A lysine on a β-strand, held between acidic and aromatic antibody side chains, lay at the center of the modelled binding site. The target was a DUF1659 domain-containing protein from Enterococcus, possibly a single domain of it, and the binder was an antibody Fv. All structures and outcomes described here were computed predictions of the interface, and none was measured in a laboratory.

Target sequence: MKTLDSTKLTVVLKEPGVEKTKKQNLANITPNPEEAQIFDLGDILASFAPDATICESVIKTEQVSYRK

Starting Fv: VH: EVQLQQFGAELVKPGASVKISCKASGYTFTDYDMDWVKQSHGKSLEWIGDIDPDDGGTVYNQKFKGKATLTVDKSSSTAYMELRSLTSEDTAIYYCAREDLFFIYHWGQGTSVTVSS VL: DIVMTQSPSSLSVSAGEKVTMSCKSSQSYYDKRLGSIFLAWYQQKPGQPPKLLISGASTRASGVPDRFTGSGSGTDFTLTISSVQAEDLAVYYCQNYYKGKYTFGAGTKLELK

Folding the sequences together gives this model.
Amino acid sequence: MKTLDSTKLTVVLKEPGVEKTKKQNLANITPNPEEAQIFDLGDILASFAPDATICESVIKTEQVSYRK
Amino acid sequence: EVQLQQFGAELVKPGASVKISCKASGYTFTDYDMDWVKQSHGKSLEWIGDIDPDDGGTVYNQKFKGKATLTVDKSSSTAYMELRSLTSEDTAIYYCAREDLFFIYHWGQGTSVTVSS
Amino acid sequence: DIVMTQSPSSLSVSAGEKVTMSCKSSQSYYDKRLGSIFLAWYQQKPGQPPKLLISGASTRASGVPDRFTGSGSGTDFTLTISSVQAEDLAVYYCQNYYKGKYTFGAGTKLELK
């Protein structure tokens, strides 16, 4: 039996001139987010950051369990 | 609940180094940057720098470059700050604190470092 | 680098009085972003670590009483305590974020008469 245990999104924000990124982790989100929803979330979070900041990427992390 | 555990005191001699620890619990250690802040007796707070525990990336206050080194141990959920070439000016309380994006939400109790001959 | 200037350095007031303290930043981080700010206020009671009081210039942290109000934009920020309580005896620090770095003000010490 295959079970999707959790889905986490990590939104990576890049501010020009700053080498270290800032990350927002969103745990316990609904399963199987669509790509468009992921990009919209990234854009929304970037809008609360300093003006020049962009969403560089969003990392999806899934934990799946397999049991007999 | 988020907890940042620091040990209370270090007594060190001038010229030595000290490495102080901050053990995190109650959250996923690699999800949040860890900040370090100095407070000299009766004086203001000075931000030393922060570290992303996931990839080891750091930003330092220019004043503390060459003085402070920030590292983490992911397996023990522990952040470290090493202060080198200690002088009496380094005598202070040193806090670890967890930031979320652009704000510092949680603070440890601080480690008192005393530099004395 | 940003310089944060707090005034006054200390206040001495009676319980129940309204107090206002100032924090000024040497630069406006984004001039066109009035009200959208990375300015924070911290409360530090004697013998304790600082505690986040206000984020984003005006948003109270969880558990912070309604008597604490943050306001301001651009380079000028204010923390107001509408009716000072005995437990509000502390030093209040403002802090700003600029291009990866954090800077604290020198603090305003609140004393009760």

Antibody residues are marked HC (heavy chain) or LC (light chain) and numbered sequentially along each chain. Residues without a chain label belong to the target.

The central lysine, K22, formed a salt bridge with HC E99 and touched HC L101, HC F102 and LC Y97. Aspartates in CDR-H1 and CDR-H2 paired with K8, K20 and K23, while aromatic side chains from both chains gathered around the loop at A49 and P50. This design was the first baseline, and each variant was built on and compared with the best design up to that point.

## Variant 1: HC L101F/F102S

These substitutions changed adjacent CDR-H3 residues. HC L101 had lain along K22, K23 and Q24, with a backbone hydrogen bond to K22, and HC F102 had touched K22, A49 and P50.

The variant ranked far lower and was discarded. It could not be placed reliably on the target. Replacing the ring at HC 102 with a small polar group may have removed important nonpolar contact, although the two substitutions were not separated.

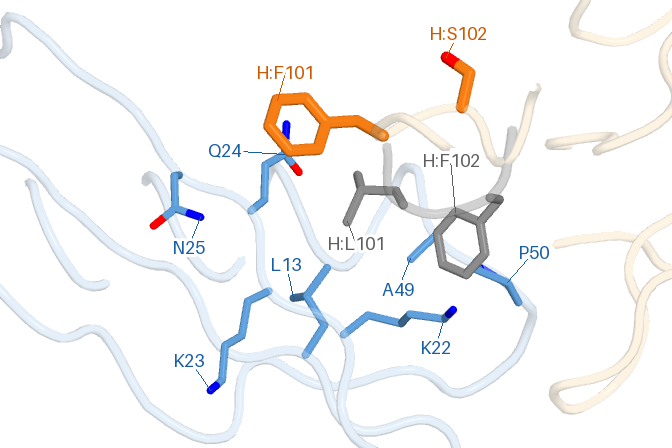
HC L101F/F102S near target K22, K23, Q24, A49 and P50, with old side chains in gray, new ones in orange and target residues in blue. Each close-up shows one of several predicted models, with close polar atoms joined by dashes; the description keeps to bonds found in a majority of the models.

## Variant 2: HC L101D

An aspartate replaced the leucine that ran along the strand from K22 to Q24.

Predicted binding was greatly reduced, and the baseline was kept. No dependable binding mode emerged. Despite the nearby lysines, this position probably called for a nonpolar side chain, since a partly buried carboxylate pays heavily for shedding water.

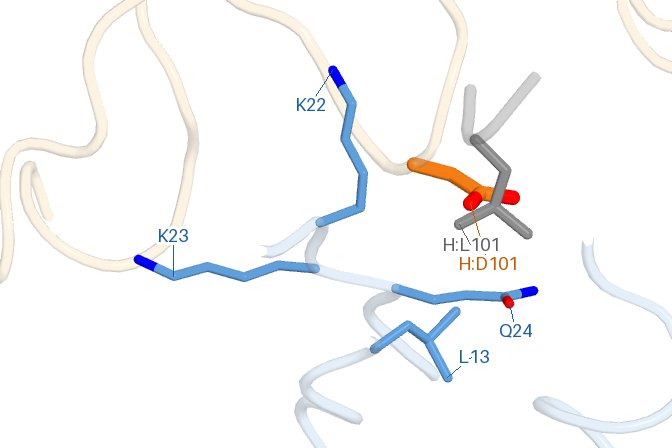
HC L101D with target L13, K22, K23 and Q24.

## Variant 3: HC G57A/D100E/F103Q

HC G57 in CDR-H2 had only grazed K20. In CDR-H3, HC D100 had grazed Q24, and HC F103 had made no persistent contact.

Predicted binding was unchanged, so the substitutions were not retained. HC A57 rested against K20, while HC E100 and HC Q103 had no stable target partner. HC L101 reached L13 but lost its backbone hydrogen bond to K22, and LC Y97 lost contact with K22. These gains and losses may have cancelled.

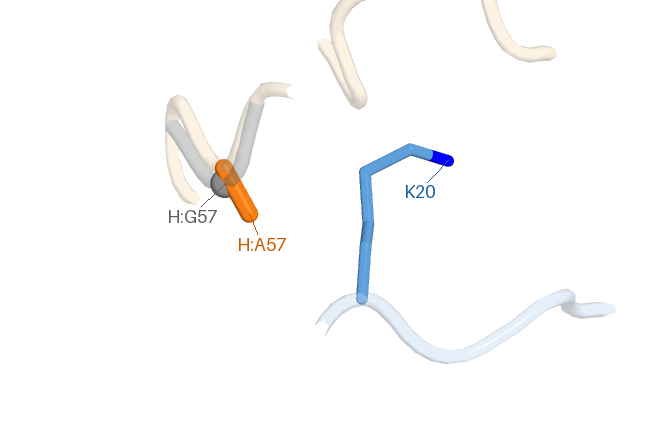
HC G57A beside target K20.

## Variant 4: HC L101I with LC Y30S/Y97F

HC L101 had contacted the K22 strand, and LC Y30 in CDR-L1 had lain against P50 and D51. LC Y97 in CDR-L3 had hydrogen-bonded to E15 and touched K22 and P50.

The combination was predicted to destabilize the complex severely and was dropped. Its position on the target was uncertain. It altered the leucine's shape, removed a ring beside P50 and deleted a hydroxyl directed at E15, any of which could have contributed.

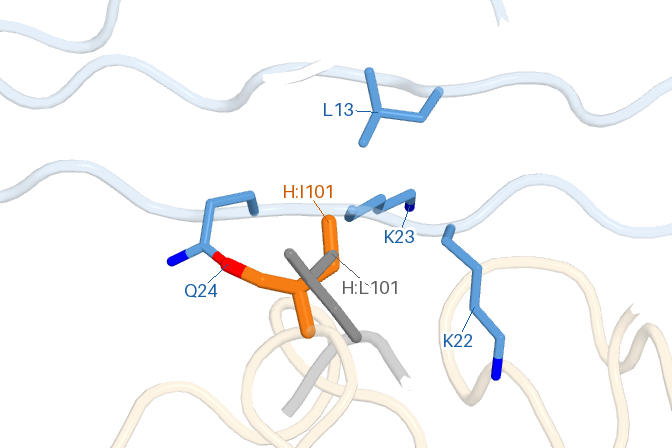
HC L101I with target L13, K22, K23 and Q24.

## Variant 5: HC L101I

The isoleucine was next introduced alone, in place of the leucine that contacted K22, K23 and Q24.

This variant ranked level with the baseline, which stayed in place. HC I101 retained contact only with Q24, suggesting that a nonpolar residue of similar size sufficed and that leucine's exact fit was dispensable. The large drop in variant 4 therefore probably involved one or both LC substitutions.

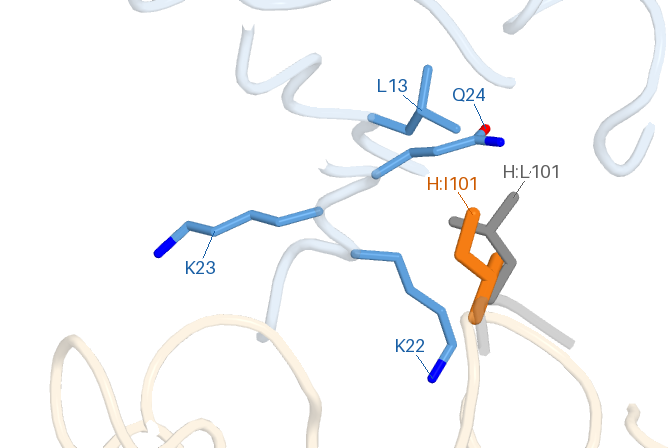
HC L101I as a single substitution, with target L13, K22, K23 and Q24.

## Variant 6: LC F38R

LC F38 in CDR-L1 had covered A49 and P50 with its ring.

Predicted affinity was lower, and the arginine was rejected. LC R38 hydrogen-bonded to the F48 backbone and still touched P50, but no longer A49. LC R33 gained contacts with A46 and S47. However, HC D55 lost its salt bridge with K23, and HC L101 disengaged from K22. A flexible, charged side chain probably suited this nonpolar patch less well than a ring, and the new polar contacts did not compensate.

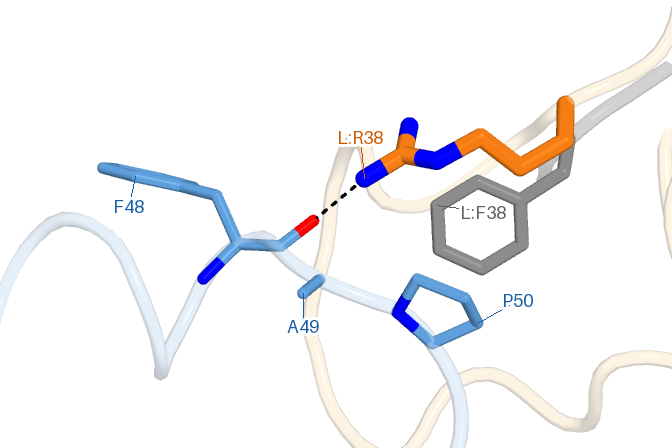
LC F38R with target F48, A49 and P50.

## Variant 7: HC D33S/L101P with LC K32S

HC D33 in CDR-H1 had formed a salt bridge with K20, and HC L101 had hydrogen-bonded to K22 through its backbone. LC K32 in CDR-L1 had no lasting target contact.

Predicted binding was much weaker, leaving the baseline as it was. The complex had no well-defined arrangement. Proline lacks an amide hydrogen and restricts the backbone, so it may have distorted CDR-H3. The loss of charge at HC 33 could not be assessed separately.

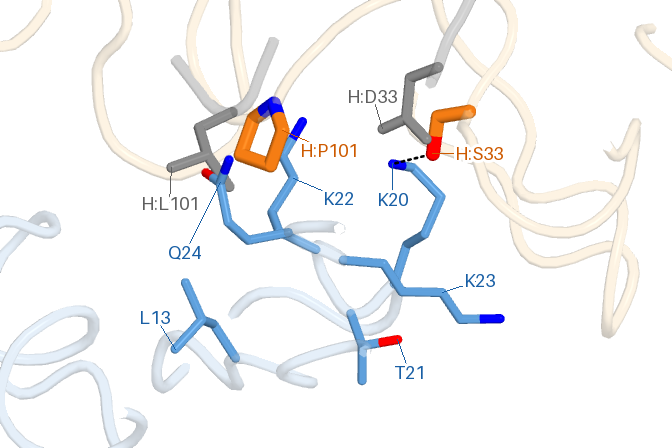
HC D33S/L101P with target K20, K22, K23 and Q24.

## Variant 8: HC T58L with LC Y97R

HC T58 in CDR-H2 had made only marginal contact with K20, whereas LC Y97 had engaged E15, K22 and P50.

The variant ranked far below the baseline and was set aside. No trustworthy placement was obtained. The arginine was the likelier cause, because it removed a ring from P50 and put positive charge near K22. Variant 4 had also changed LC Y97, but neither variant isolated that position.

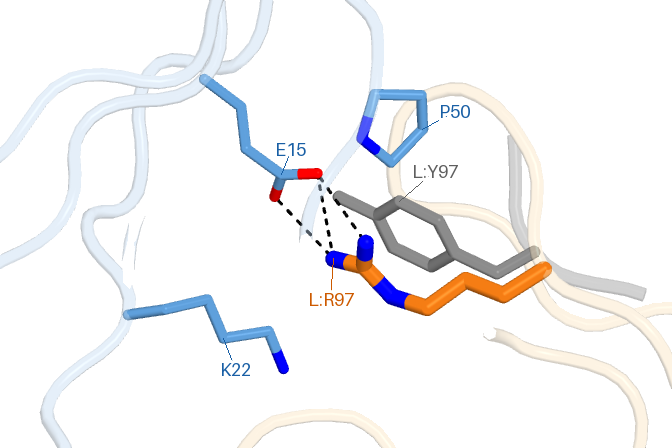
LC Y97R with target E15, K22 and P50.

## Variant 9: LC L34S

LC L34 in CDR-L1 had made no consistent contact with the target.

Predicted binding was improved, and this variant became the baseline. LC S34 hydrogen-bonded to the S47 backbone and touched F48, while LC S36 gained a hydrogen bond to the F48 backbone. The end of a helix often exposes unpaired carbonyl groups, and a small hydroxyl-bearing residue probably let the loop approach closely enough to use them.

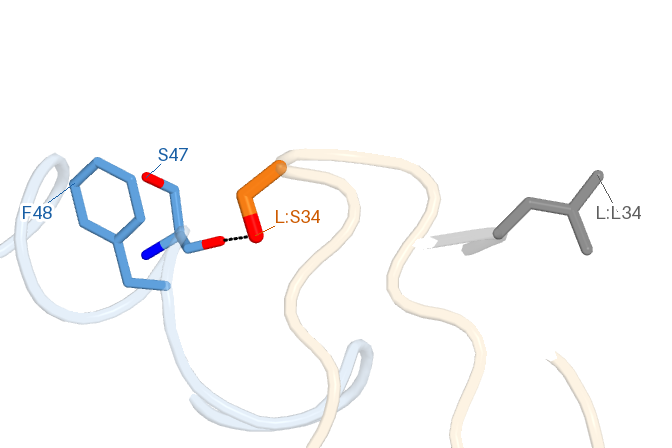
LC L34S with target S47 and F48, the old binder being overlaid on the new pose.

## Variant 10: HC V59I/F102Y with LC D31N

HC V59 in CDR-H2 had touched K20, and HC F102 had lain against K22, A49 and P50. LC D31 in CDR-L1 had skimmed S47, F48, A49 and D51.

Predicted affinity was higher, and all three substitutions were carried forward. HC I59 touched E19 as well as K20, and HC Y102 kept the phenylalanine's partners. LC N31 hydrogen-bonded to the backbone of S47 and A49. Further contacts formed from LC K32 to D51, LC S36 to F48 and LC Y97 to E15, although HC D50 lost a salt bridge with K22.

Unlike aspartate, asparagine can donate hydrogen bonds to carbonyls and would not repel D51. That offered a plausible explanation, but the gain belonged to the set as a whole.

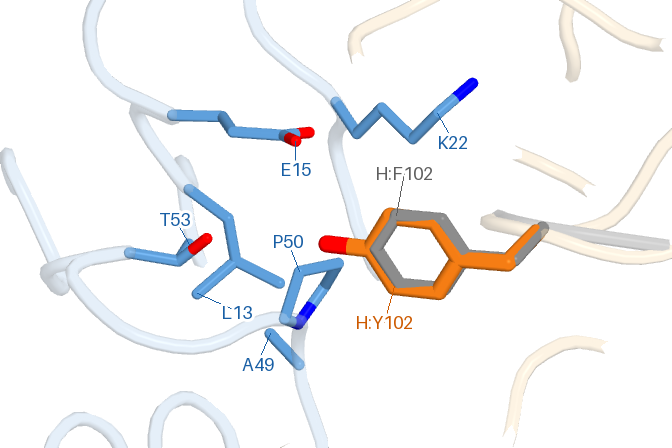
HC F102Y with target L13, E15, K22, A49 and P50.

## Variant 11: HC L101F with LC R33E

In the baseline, HC L101 had touched Q24 and made its backbone hydrogen bond to K22. LC R33 in CDR-L1 had only brushed D51.

The pair was predicted to stabilize the complex and formed the new baseline. HC F101 contacted L13, L45, F48 and A49 in addition to Q24, though the backbone hydrogen bond was gone. HC D33 and HC D50 gained salt bridges with K22, and HC D100 hydrogen-bonded to Q24. LC E33 remained peripheral.

The larger ring probably filled a hydrophobic pocket between strand and helix, although its effect was not isolated. The same phenylalanine had been present in variant 1, so that drop more likely reflected HC F102S or the earlier sequence background.

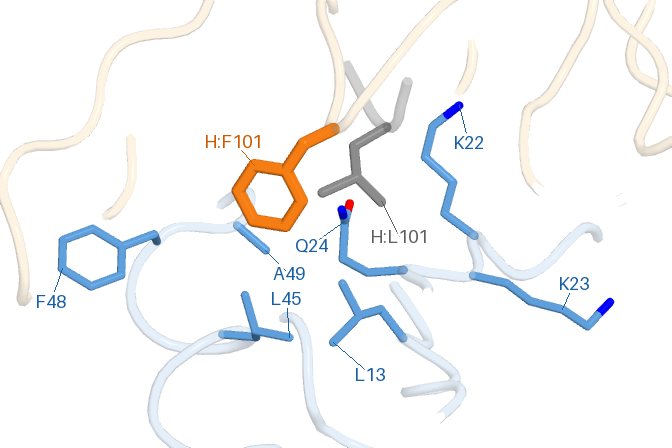
HC L101F with target L13, Q24, L45, F48 and A49.

## Variant 12: HC G57N

Asparagine replaced the CDR-H2 glycine that had made glancing contact with K20.

Predicted affinity was essentially the same, and the glycine was kept. HC N57 leaned against K20, as alanine had in variant 3. Extra contact with this flexible loop lysine apparently added little.

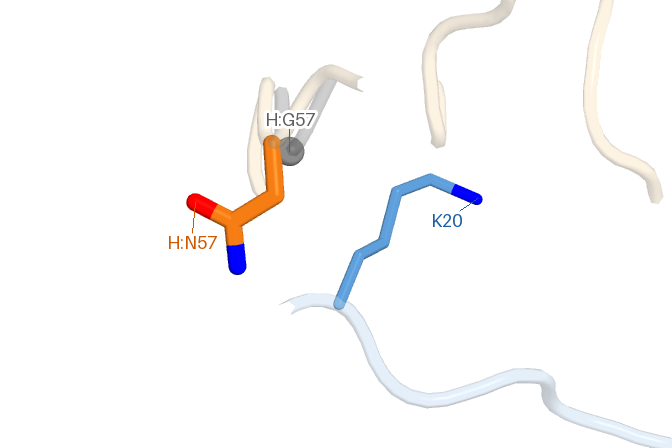
HC G57N beside target K20.

## Variant 13: HC G57S/F101R with LC S36Y

HC G57 had grazed K20, and HC F101 had contacted L13, Q24, L45, F48 and A49. LC S36 in CDR-L1 had touched F48.

Predicted binding was weaker, so the baseline stood. HC S57 touched K20 and LC Y36 stayed on F48, but HC R101 reached only Q24. The salt bridge from HC D55 to K23 and the hydrogen bond from HC D100 to Q24 were lost, as was contact between LC N31 and D51. LC S34 and LC F38 added contacts with S47 and F48, respectively. Vacating the hydrophobic pocket was the most plausible cause, consistent with the poor result for a charged residue in variant 2.

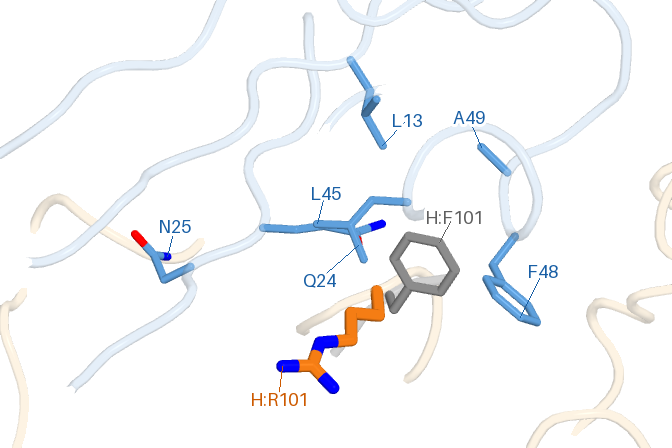
HC F101R with target L13, Q24, L45, F48 and A49.

## Variant 14: HC D33Y

HC D33 had formed salt bridges with K20 and K22 in the baseline.

The variant ranked neither higher nor lower and was not adopted. HC Y33 lay against K22 and K23 and hydrogen-bonded to the K23 backbone. HC D50 also lost its salt bridges with K20 and K22. HC F101 gained a backbone hydrogen bond to Q24, while contact with L13 passed from it to HC Y102. Packing and hydrogen bonding appeared able to replace the charge pairing here.

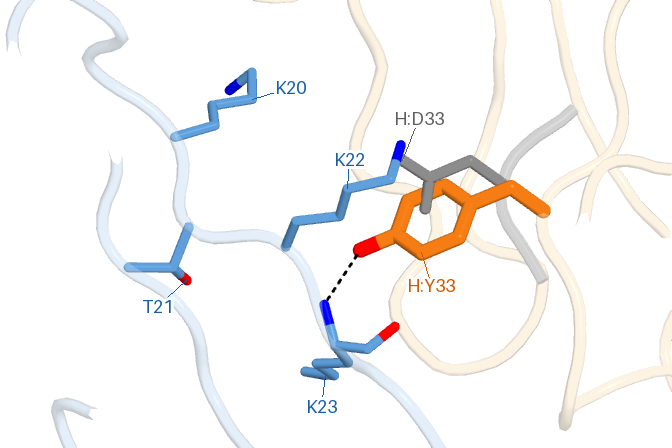
HC D33Y with target K20, T21, K22 and K23.

## Variant 15: HC E99W/Y102F with LC K99N

HC E99 in CDR-H3 had formed a salt bridge with K22, and HC Y102 had touched K22, A49 and P50. LC K99 in CDR-L3 had lain at the margin, near E15 and V18.

Predicted binding was reduced, and none of the substitutions was kept. HC W99 touched K22 without pairing its charge, and LC Y97 lost contact with that lysine. HC F102 preserved the tyrosine's contacts, and LC N99 remained marginal. Removal of the glutamate was the likeliest cause, though it was not tested alone.

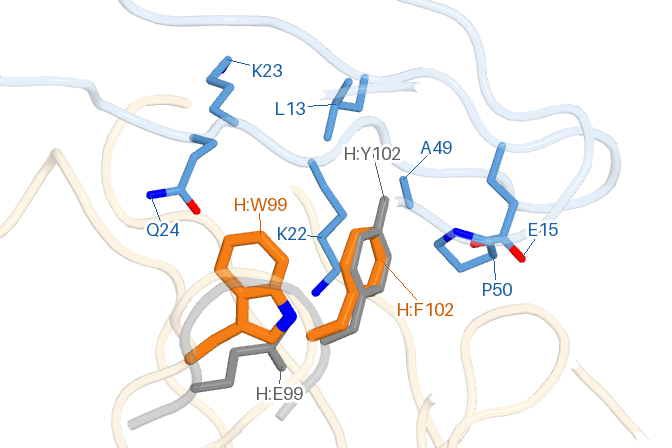
HC E99W/Y102F with target K22, A49 and P50.

## Variant 16: HC I59F with LC Y29P/K99G

HC I59 had rested on K20. LC Y29 in CDR-L1 had hydrogen-bonded to E15 and touched P50, and LC K99 had brushed E15 and V18.

Predicted binding was unchanged, and the baseline was retained. HC F59 contacted V18 and K20, LC P29 had no lasting target contact, and LC G99 stayed peripheral. New contacts joined HC D50 to K20, HC Y102 to L13 and LC S36 to the F48 backbone. Either LC Y29 contributed little or these gains offset its loss.

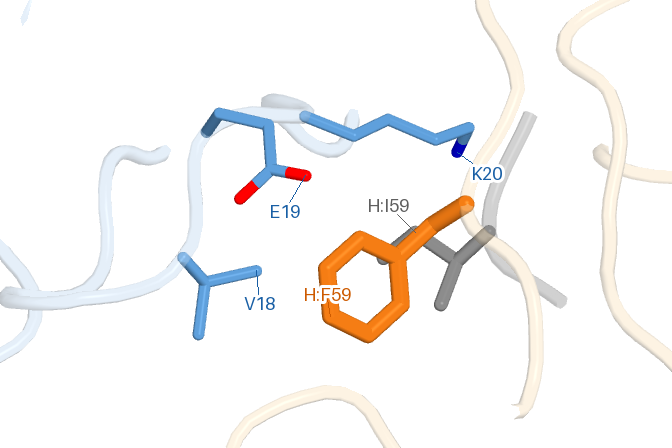
HC I59F with target V18, E19 and K20.

## Final design

The best design was variant 11, carrying HC V59I/L101F/F102Y and LC D31N/R33E/L34S. It ranked far higher than the starting Fv, and its interface was predicted with confidence.

Final Fv: VH: EVQLQQFGAELVKPGASVKISCKASGYTFTDYDMDWVKQSHGKSLEWIGDIDPDDGGTIYNQKFKGKATLTVDKSSSTAYMELRSLTSEDTAIYYCAREDFYFIYHWGQGTSVTVSS VL: DIVMTQSPSSLSVSAGEKVTMSCKSSQSYYNKESGSIFLAWYQQKPGQPPKLLISGASTRASGVPDRFTGSGSGTDFTLTISSVQAEDLAVYYCQNYYKGKYTFGAGTKLELK

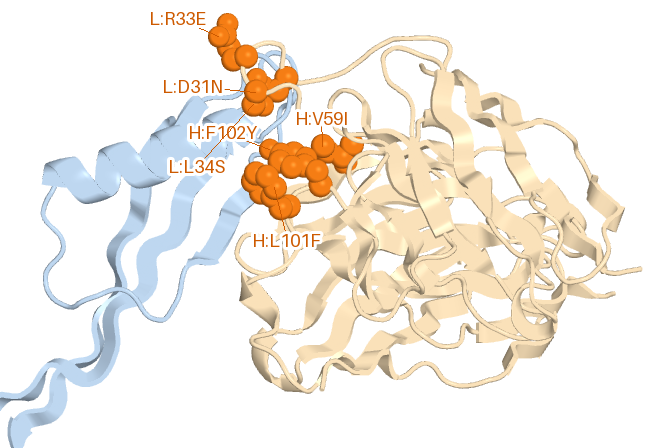
The whole final complex, with the target in pale blue, the binder in pale orange and side chains that differ from the start as orange spheres.

## What the predictions favored

The predictions favored a hydrophobic core at the tip of CDR-H3, with phenylalanine at HC 101 against L13, L45, F48 and A49, and an aromatic ring at HC 102 across K22, A49 and P50. LC F38 and LC Y97 completed the cover over P50, the latter also hydrogen-bonding to E15.

At the end of the target helix, they favored small, neutral hydrogen-bond donors facing the backbone from S47 to A49. Serine at LC 34 was the only improvement traced to a single substitution, and asparagine at LC 31 fitted the same pattern.

Acidic residues at HC 31, 33, 50, 52, 55 and 99 matched K8, K20, K22 and K23. HC E99 appeared worth preserving, whereas HC 33 also accepted tyrosine. HC 57, HC 59 and LC 29 tolerated change in at least some combinations.

The predictions argued most directly against aspartate at HC 101 and arginine at LC 38. On the evidence of combined substitutions, they also disfavored arginine or proline at HC 101, loss of the ring at HC 102 and replacement of LC Y97.